Student: The target is UPF0179 protein AYL31_009120, from unclassified Candidatus Bathyarchaeota.

Target sequence: MGGENLGRERRHIITLIGPGQAKLGMRFLHKGGTPKCEDCQYRRVCIENLEPGRIYKIVGVREKTLFCDAYGMEMVVVEVSESEVEAAIPSGSAIEGAIISFKTPECMEDDCENYRLCFPEGLKNGDRSQILEVDGSLRCRLGIPLRRVRLLRVRS

Starting minibinder: MSEEELRRIVKEVERLVRRFEEEYGSHFDEFIMQKTHKEMRKRGYTKEQALEALGRVLRKRNRNLGDEMVDSILEYISELDQ

Here is the predicted structure of the unmutated complex.
């Protein structure tokens, strides 16, 4: 029933990436443009079509290349979509299919084995995200019951 | 190559990466790595020395995305260095 199976399209975005990264399934963190990109004729397709701080996955590689004058390198035209992100969330919220508001924990354990799951790249506090999969329990030094999950940010 | 020697080379790579990031920005890690590789080669390091040190630095910078991206970038740089 309903909203979870809306047939909502995953948005495929055309962008430019370096040749060493331009492979199907490769993921990258989009860092945004630099001041050298401000006058670039490709700024709209290379930089402005992606949100900084988000992880994208390459879902198509085209044979066309463009030259980036700012950095003096060839760039490959690729298709990307926003990537799912693995994260740790409290077990009480870990219901497959549910939409949550992601929040990083108040935790000072920066050498924790779960650090990258509790503070994942690609998600920010307040991001509404759908739980696509609930995986195993995680050991938390603070005793918080945590589950490893796969999240996909929802934008409405 | 000894681990001590590699650590020295890694430190030099780290300094170059910071310098190039200050000069060019850090938007494209691949560009910074290509430029750093060329400079290391000018300084007399072998291709193997430069690539091994670059790999260690790049893996530190991209901990969350895994080794596949690092290996792909290094392979491409290696192909450019004929």
């Amino acid at each position: 029933m309903g909203g979870e199976n809306l047939g909502r399209e995953r948005r495929h975005i055309i962008t430019l990436i370096g040749p060493g990264q331009a492979k199907l399934g490769m993921r990258f963190l989009h860092k945004g443009g630099t001041p050298k990109c401000e006058d670039c004729q490709y700024r709209r397709v290379c930089i402005e079509n992606l949100e900084p701080g988000r992880i994208y996955k390459i879902v198509g590689v085209r044979e066309k290349t463009l030259f980036c004058d700012a950095y003096g390198m060839e760039m490959v035209v690729v298709e990307v979509s926003e990537s799912e992100v693995e994260a740790a969330i409290p077990s009480g919220s870990a219901i497959e299919g549910a939409i949550i508001s992601f929040k990083t924990p108040e935790c000072m354990e920066d050498d924790c084995e779960n650090y990258r799951l509790c503070f994942p790249e690609g998600l920010k506090n307040g991001d509404r995200s759908q739980i696509l999969e609930v995986d195993g329990s995680l050991r938390c030094r603070l005793g918080i019951p945590l589950r490893r999950v796969r999240l996909l940010r929802v934008r409405s | 190559m000894s681990e001590e020697e590699l650590r020295r080379i890694v430190k030099e790579v780290e300094r170059l990466v910071r310098r190039f990031e200050e000069e060019y920005g850090s938007h494209f890690d691949e560009f910074i790595m290509q430029k750093t590789h060329k400079e290391m080669r000018k300084r007399g390091y072998t291709k193997e020395q430069a690539l091994e040190a670059l790999g260690r630095v790049l893996r530190k910078r991209n901990r969350n995305l895994g080794d596949e991206m690092v290996d792909s970038i290094l392979e491409y740089i290696s192909e450019l260095d004929q």

Tutor: Every structure and effect on binding discussed here is computed rather than measured.

Student: The first trial is E22->A/K35->L/I73->V. Binder I73, in helix 4, rests against target Q21, while E22 in helix 1 and K35 in helix 2 have no steady contact. Does this sacrifice binding strength?

Tutor: No, predicted strength improves, and this becomes the baseline. V73 keeps the contact with Q21, A22 stays unengaged, and L35 reaches target M73. Leucine against methionine is a plausible hydrophobic gain, though the substitutions share the credit.

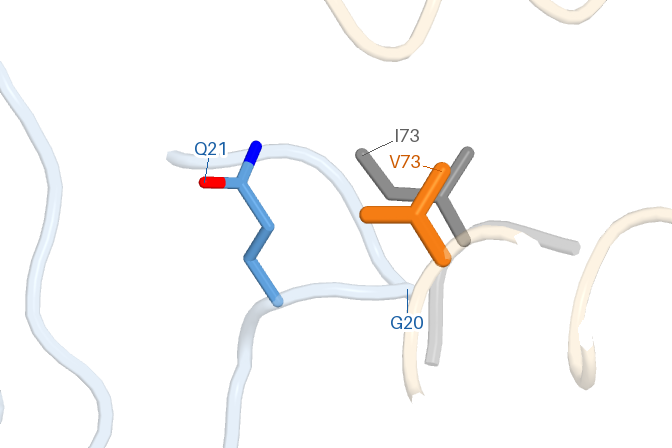
Binder I73->V beside target G20 and Q21, with the old side chain gray, the new one orange and target residues blue. Each close-up shows one of several predicted models, with close polar atoms joined by dashes; the description keeps to bonds found in a majority of the models.

Student: Binder G25, in a loop, makes a backbone hydrogen bond to target Y71, and F31, in helix 2, lies against target G18, Y71, M73 and M75. If we swap in G25->F/F31->I, does the binder hold on any differently?

Tutor: Yes, its predicted hold weakens. F25 trades the hydrogen bond for contact with target T34 and P35, and I31 keeps only Y71 and M73. The loop may need glycine's flexibility, or isoleucine may cover the patch less well than a ring.

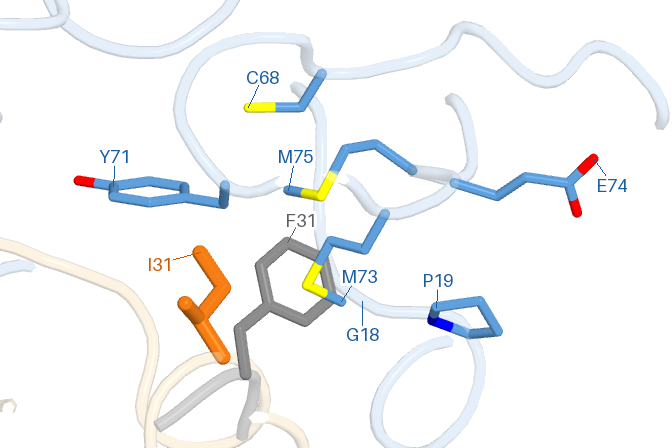
Binder F31->I with target G18, Y71, M73 and M75.

Student: Assume F28->Y/L65->V is introduced in the binder's loops. Binder F28 touches target C46, Y71 and M75, and L65 touches the target's R27, F28 and I55. Is binding predicted to drop?

Tutor: No, it's predicted to rise, and both substitutions join the baseline. Y28 keeps those neighbors, adds target I17 and hydrogen-bonds to the backbone of target L16. V65 retains leucine's partners. Tyrosine's hydroxyl may add a polar anchor without giving up aromatic packing, but its effect isn't isolated.

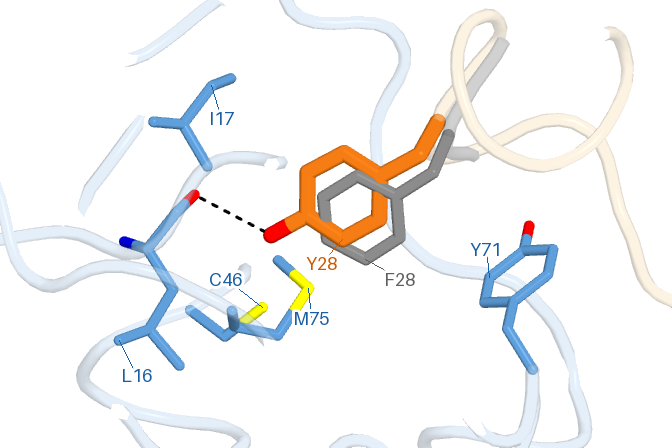
Binder F28->Y among target L16, I17, C46, Y71 and M75.

Student: Binder F31 now covers target G18, P19, Y71, M73 and M75, and V73 meets target Q21. Would F31->R/V73->P bind less well than the baseline?

Tutor: Yes, far less well in the prediction, and the binder shifts position. R31 keeps Y71, M73 and M75, while P73 touches target G20 and Q21. Arginine brings charge to a largely nonpolar patch and proline tends to disrupt helices, so either could be responsible.

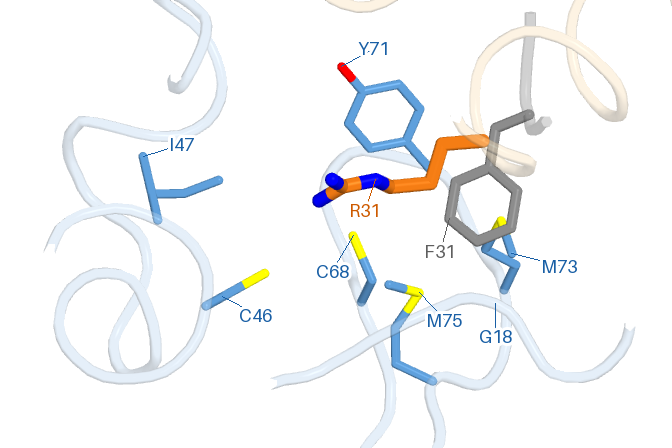
Binder F31->R near target G18, Y71, M73 and M75.

Student: Binder E30, in helix 2, sits against target G18, G20 and Q21, hydrogen-bonding to the latter two. Loop residue N62 grazes target L29, K31 and E121. Does E30->W/N62->H help or hurt?

Tutor: It hurts predicted binding badly. W30 keeps the Q21 bond and spreads onto target Y71, M73 and M75, but loses the bond to G20's backbone. H62 remains marginal. The bulky ring may compete for surface that binder Y28 and F31 already use.

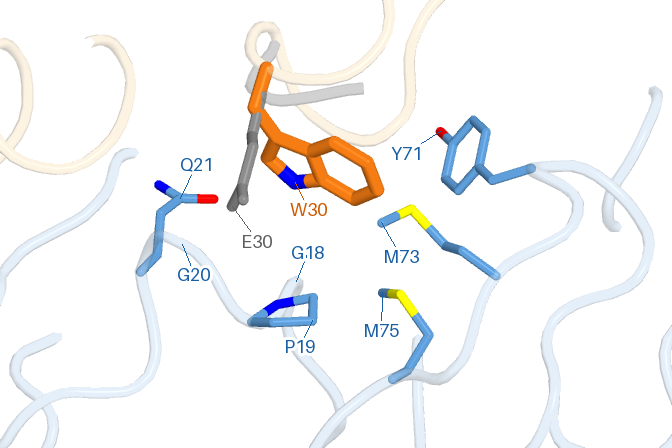
Binder E30->W with target G18, G20, Q21, Y71, M73 and M75.

Student: Binder A22 has no steady partner, and Y76, in helix 4, lies over target P19 and G20. Does A22->E/Y76->W sacrifice binding strength?

Tutor: No, computed strength improves, and both are carried forward. The restored E22 still makes no steady contact, while W76 covers P19 and G20 and extends to target M73. Binder S26 also gains packing and a hydrogen bond with target Y71. The larger ring plausibly bridges neighboring nonpolar surfaces, though E22 could contribute indirectly.

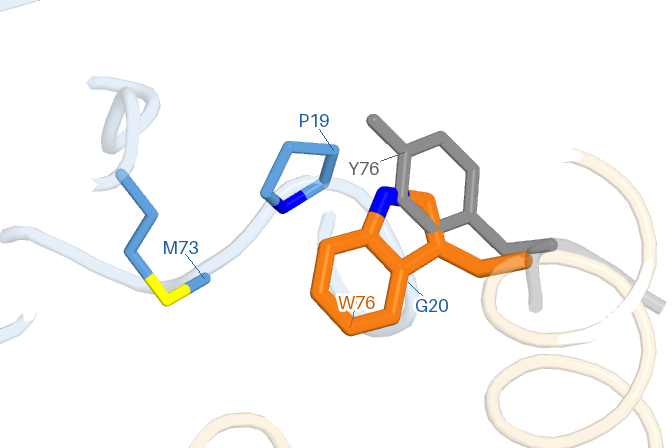
Binder Y76->W beside target P19, G20 and M73.

Student: Binder R61, in helix 3, makes a backbone hydrogen bond to target K31, despite their like charges. W76 spans target P19, G20 and M73. With R61->E/W76->L swapped in, does the binder hold on differently?

Tutor: Yes, it's predicted to lose much of its hold. E61 loses the hydrogen bond and forms no salt bridge with K31, and L76 only brushes P19 and G20. Leucine probably lacks the ring's reach, and an opposite charge nearby doesn't guarantee pairing.

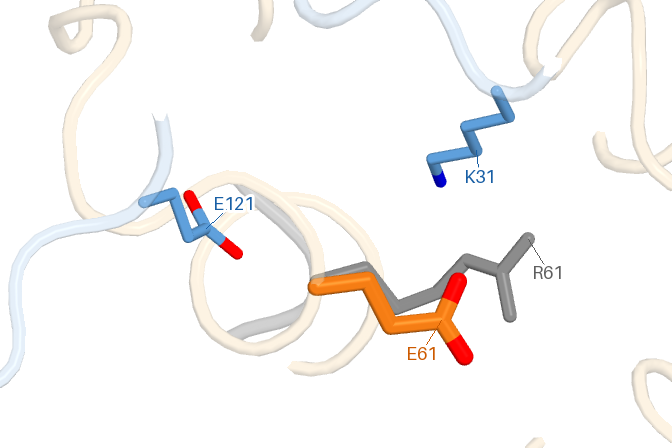
Binder R61->E near target K31 and E121.

Student: Suppose we introduce F31->L/E68->P. In this baseline, binder F31 contacts just target Y71, and E68, in helix 4, skims target M26. Is binding predicted to drop?

Tutor: Yes, it's predicted to drop steeply. L31 touches target Y71 and M73, and P68 still skims M26, so these contacts hardly explain it. Proline may disturb the helix, or losing the ring may unsettle the nearby binder loop, where S26 and Y28 lose hydrogen bonds to the target.

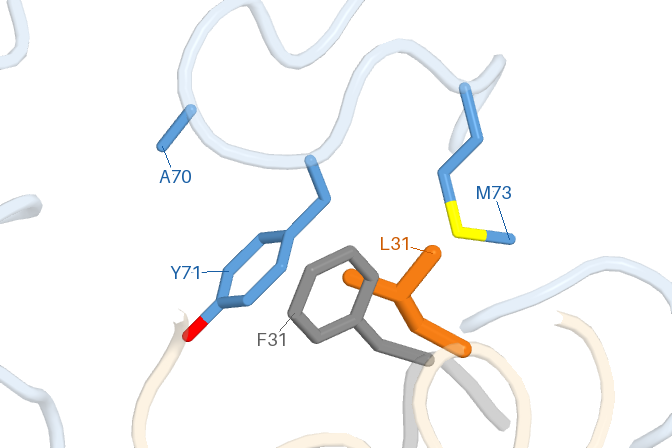
Binder F31->L beside target A70, Y71 and M73.

Student: Binder D29, in helix 2, forms a salt bridge with target K31, and M69, in helix 4, leans on target Q21 and M26. Would D29->Y/M69->T bind less well than the baseline?

Tutor: Yes, the modelled binding is much weaker. Y29 touches and hydrogen-bonds to Q21 instead. T69 keeps Q21 and bonds to the backbone of target R27, but leaves M26. The new bonds apparently can't replace the charge pair and methionine packing.

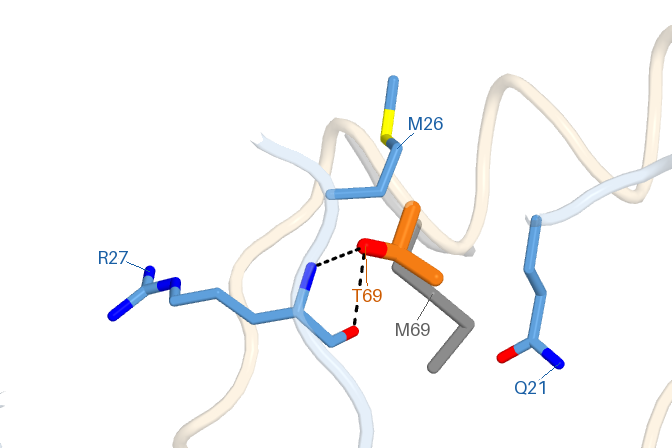
Binder M69->T with target Q21, M26 and R27.

Student: Take F31->L/R61->N, where binder F31 rests on target Y71 and R61's backbone bonds to target K31. Does it help or hurt?

Tutor: It hurts greatly, by prediction. L31 again meets target Y71 and M73, while N61 loses the K31 bond. Both replacements of R61 lose that bond, so arginine may help position the backbone, but neither comes alone.

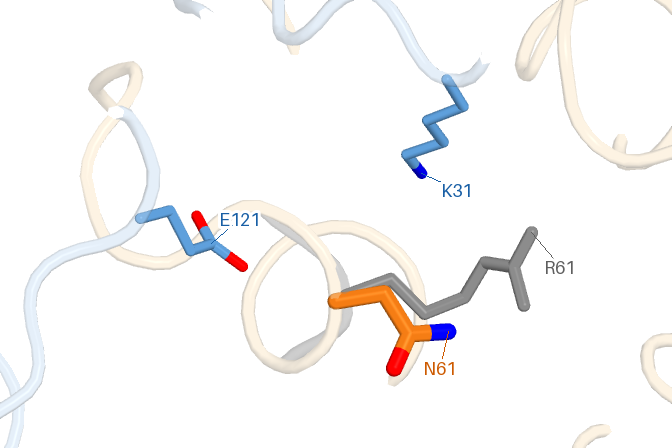
Binder R61->N near target K31 and E121.

Student: Binder F31 touches target Y71, N62 hydrogen-bonds to target K31, and V65 nestles among target R27, F28, L29 and I55. Does F31->N/N62->D/V65->D sacrifice binding strength?

Tutor: Yes, much predicted strength is lost, and the binder sits differently. N31 contacts target Y71, M73 and M75, but D62 has no steady partner and D65 only grazes R27. Aspartate is costly to remove from water, so it probably suits valine's largely hydrophobic site poorly.

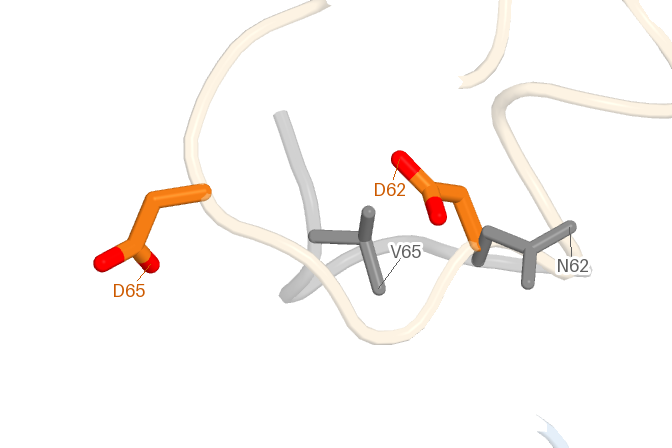
Binder V65->D and N62->D, with the old binder overlaid on the new pose and no target residue near enough to draw.

Student: Binder loop residue S26 touches and hydrogen-bonds to target Y71, and V73 touches target Q21. If we swap in S26->V/V73->L, does the hold change?

Tutor: Yes, the computed hold is far weaker. V26 contacts target T34 and Y71 without the hydrogen bond, and L73 contacts target G20 and Q21. Losing serine's hydroxyl may matter, or leucine's shape may nudge helix 4 out of place.

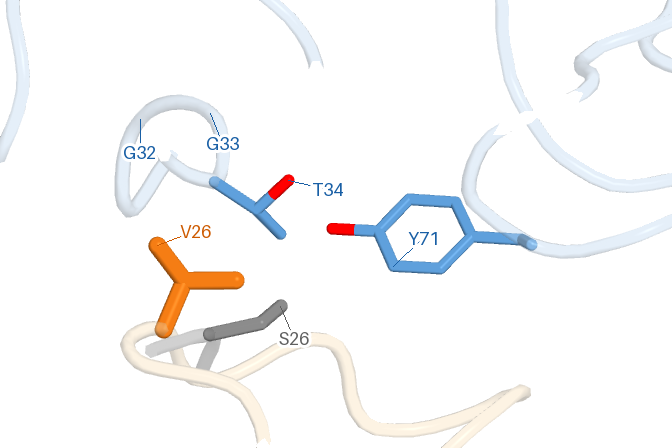
Binder S26->V near target G32, G33, T34 and Y71.

Student: Assume D29->S/F31->L/K60->Y is introduced. Binder D29 pairs with target K31, F31 meets target Y71, and K60, in helix 3, scarcely reaches target E121. Is binding predicted to drop?

Tutor: Yes, it's predicted to drop sharply. The binder can't be placed reliably, so there are no new contacts to interpret. Removing both the salt bridge and the ring is a possible cause.

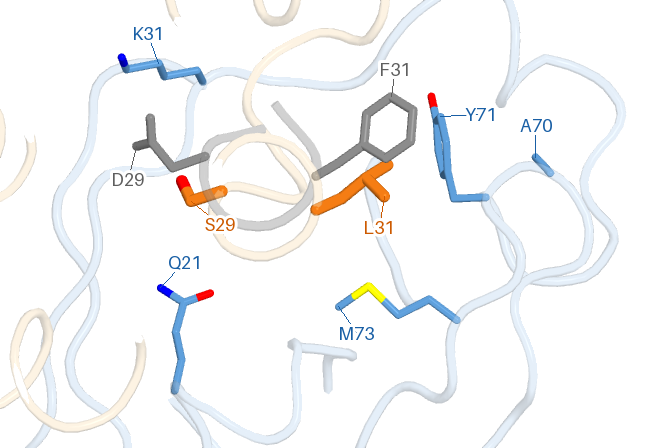
Binder F31->L and D29->S with target Q21, K31, Y71 and M73.

Student: What about S26->D/V73->G, at the binder serine bonded to target Y71 and the valine against target Q21? Would it bind less well than the baseline?

Tutor: Yes, it's expected to bind far less well, in a shifted position. D26 makes a backbone hydrogen bond to target K31 instead, and G73 hardly reaches target G20 and Q21. Glycine offers no side chain for packing and may loosen the helix, perhaps compounding the lost Y71 bond.

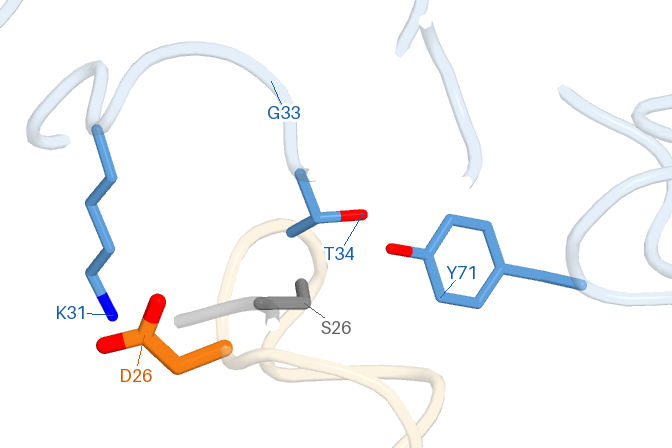
Binder S26->D near target K31, G33, T34 and Y71.

Student: In helix 4, binder V73 contacts target Q21, and E75 just brushes target K23. Does V73->E/E75->D help or hurt?

Tutor: It hurts modelled binding severely. E73 only skims target G20 and Q21, and D75 has no steady contact. Position 73 may need nonpolar packing, and aspartate generally supports a helix less well than glutamate.

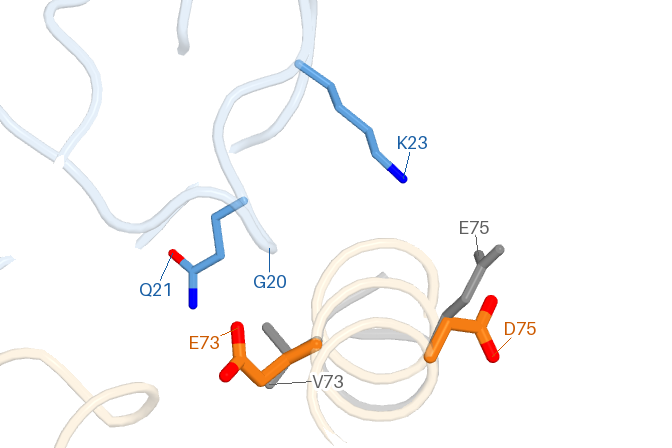
Binder V73->E and E75->D with target G20, Q21 and K23.

Student: Binder Y28 bonds to target G18's backbone and touches target Y71, M73 and M75. Loop residue R63 lies along target Y115 and R116, bonds to target F119's backbone and forms a salt bridge with target E121. Does Y28->N/R63->Q sacrifice binding strength?

Tutor: No, predicted strength is roughly preserved, though the baseline stays unchanged. N28 keeps only Y71, and Q63 only a backbone hydrogen bond to E121. The contacts don't explain why losing so much costs so little.

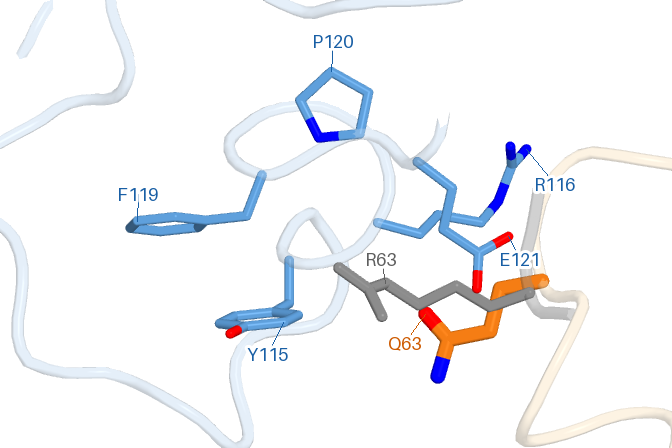
Binder R63->Q among target Y115, R116, F119, P120 and E121.

Student: Binder R63 has those same partners, and G66, in the same loop, lightly touches target R27. If we swap in R63->H/G66->W, does the binder hold on differently?

Tutor: Yes, its predicted hold falls a long way. H63 hydrogen-bonds with target R116 and E121 but lacks the salt bridge, and W66 finds no steady partner. Since the previous trial tolerates losing arginine, replacing the flexible glycine seems the likelier cause.

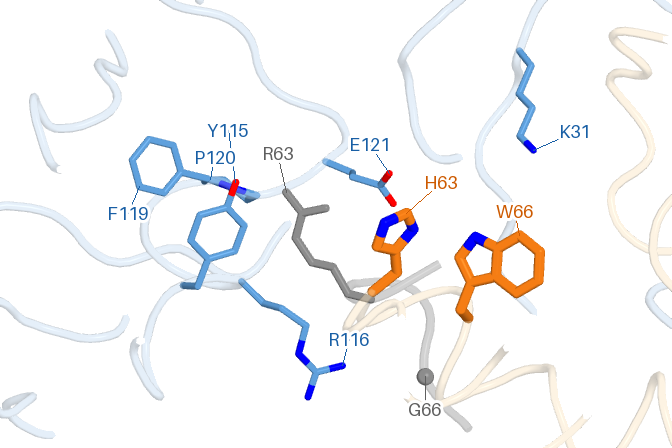
Binder R63->H and G66->W with target K31, Y115, R116 and E121.

Student: Which design comes out best overall?

Tutor: The baseline from the sixth trial, carrying F28->Y/K35->L/L65->V/I73->V/Y76->W. It is predicted to bind far better than the start, with a confidently modelled interface.

Final design: MSEEELRRIVKEVERLVRRFEEEYGSHYDEFIMQLTHKEMRKRGYTKEQALEALGRVLRKRNRNVGDEMVDSVLEWISELDQ

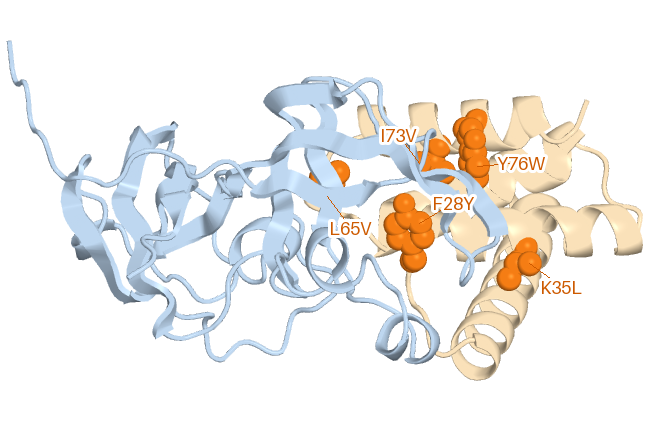
The final complex, with the target pale blue, the binder pale orange and side chains that differ from the start as orange spheres.

Student: So what does this target want from a binder?

Tutor: Every trial combines substitutions, so preferences at single positions are inferences. The predictions favor aromatic cover over target P19, G20, Y71, M73 and M75, supplied by binder W76, F31 and Y28. Every variant replacing F31 fares worse, whereas Y28 and R63 can be exchanged together for asparagine and glutamine with little change. They also favor nonpolar side chains at binder 65, 69 and 73: valine against target F28, L29 and I55, methionine against target Q21 and M26, and valine against target Q21.

Around that packing, they favor keeping the binder's polar partners: S26 for target Y71, acidic D29 and the backbone of R61 for target K31, and E30 for the target backbone at G18, G20 and Q21. They disfavor variants that put charge at binder 31, 65 or 73, proline or glycine in helix 4, or bulky rings in place of binder E30 or the loop glycines G25 and G66.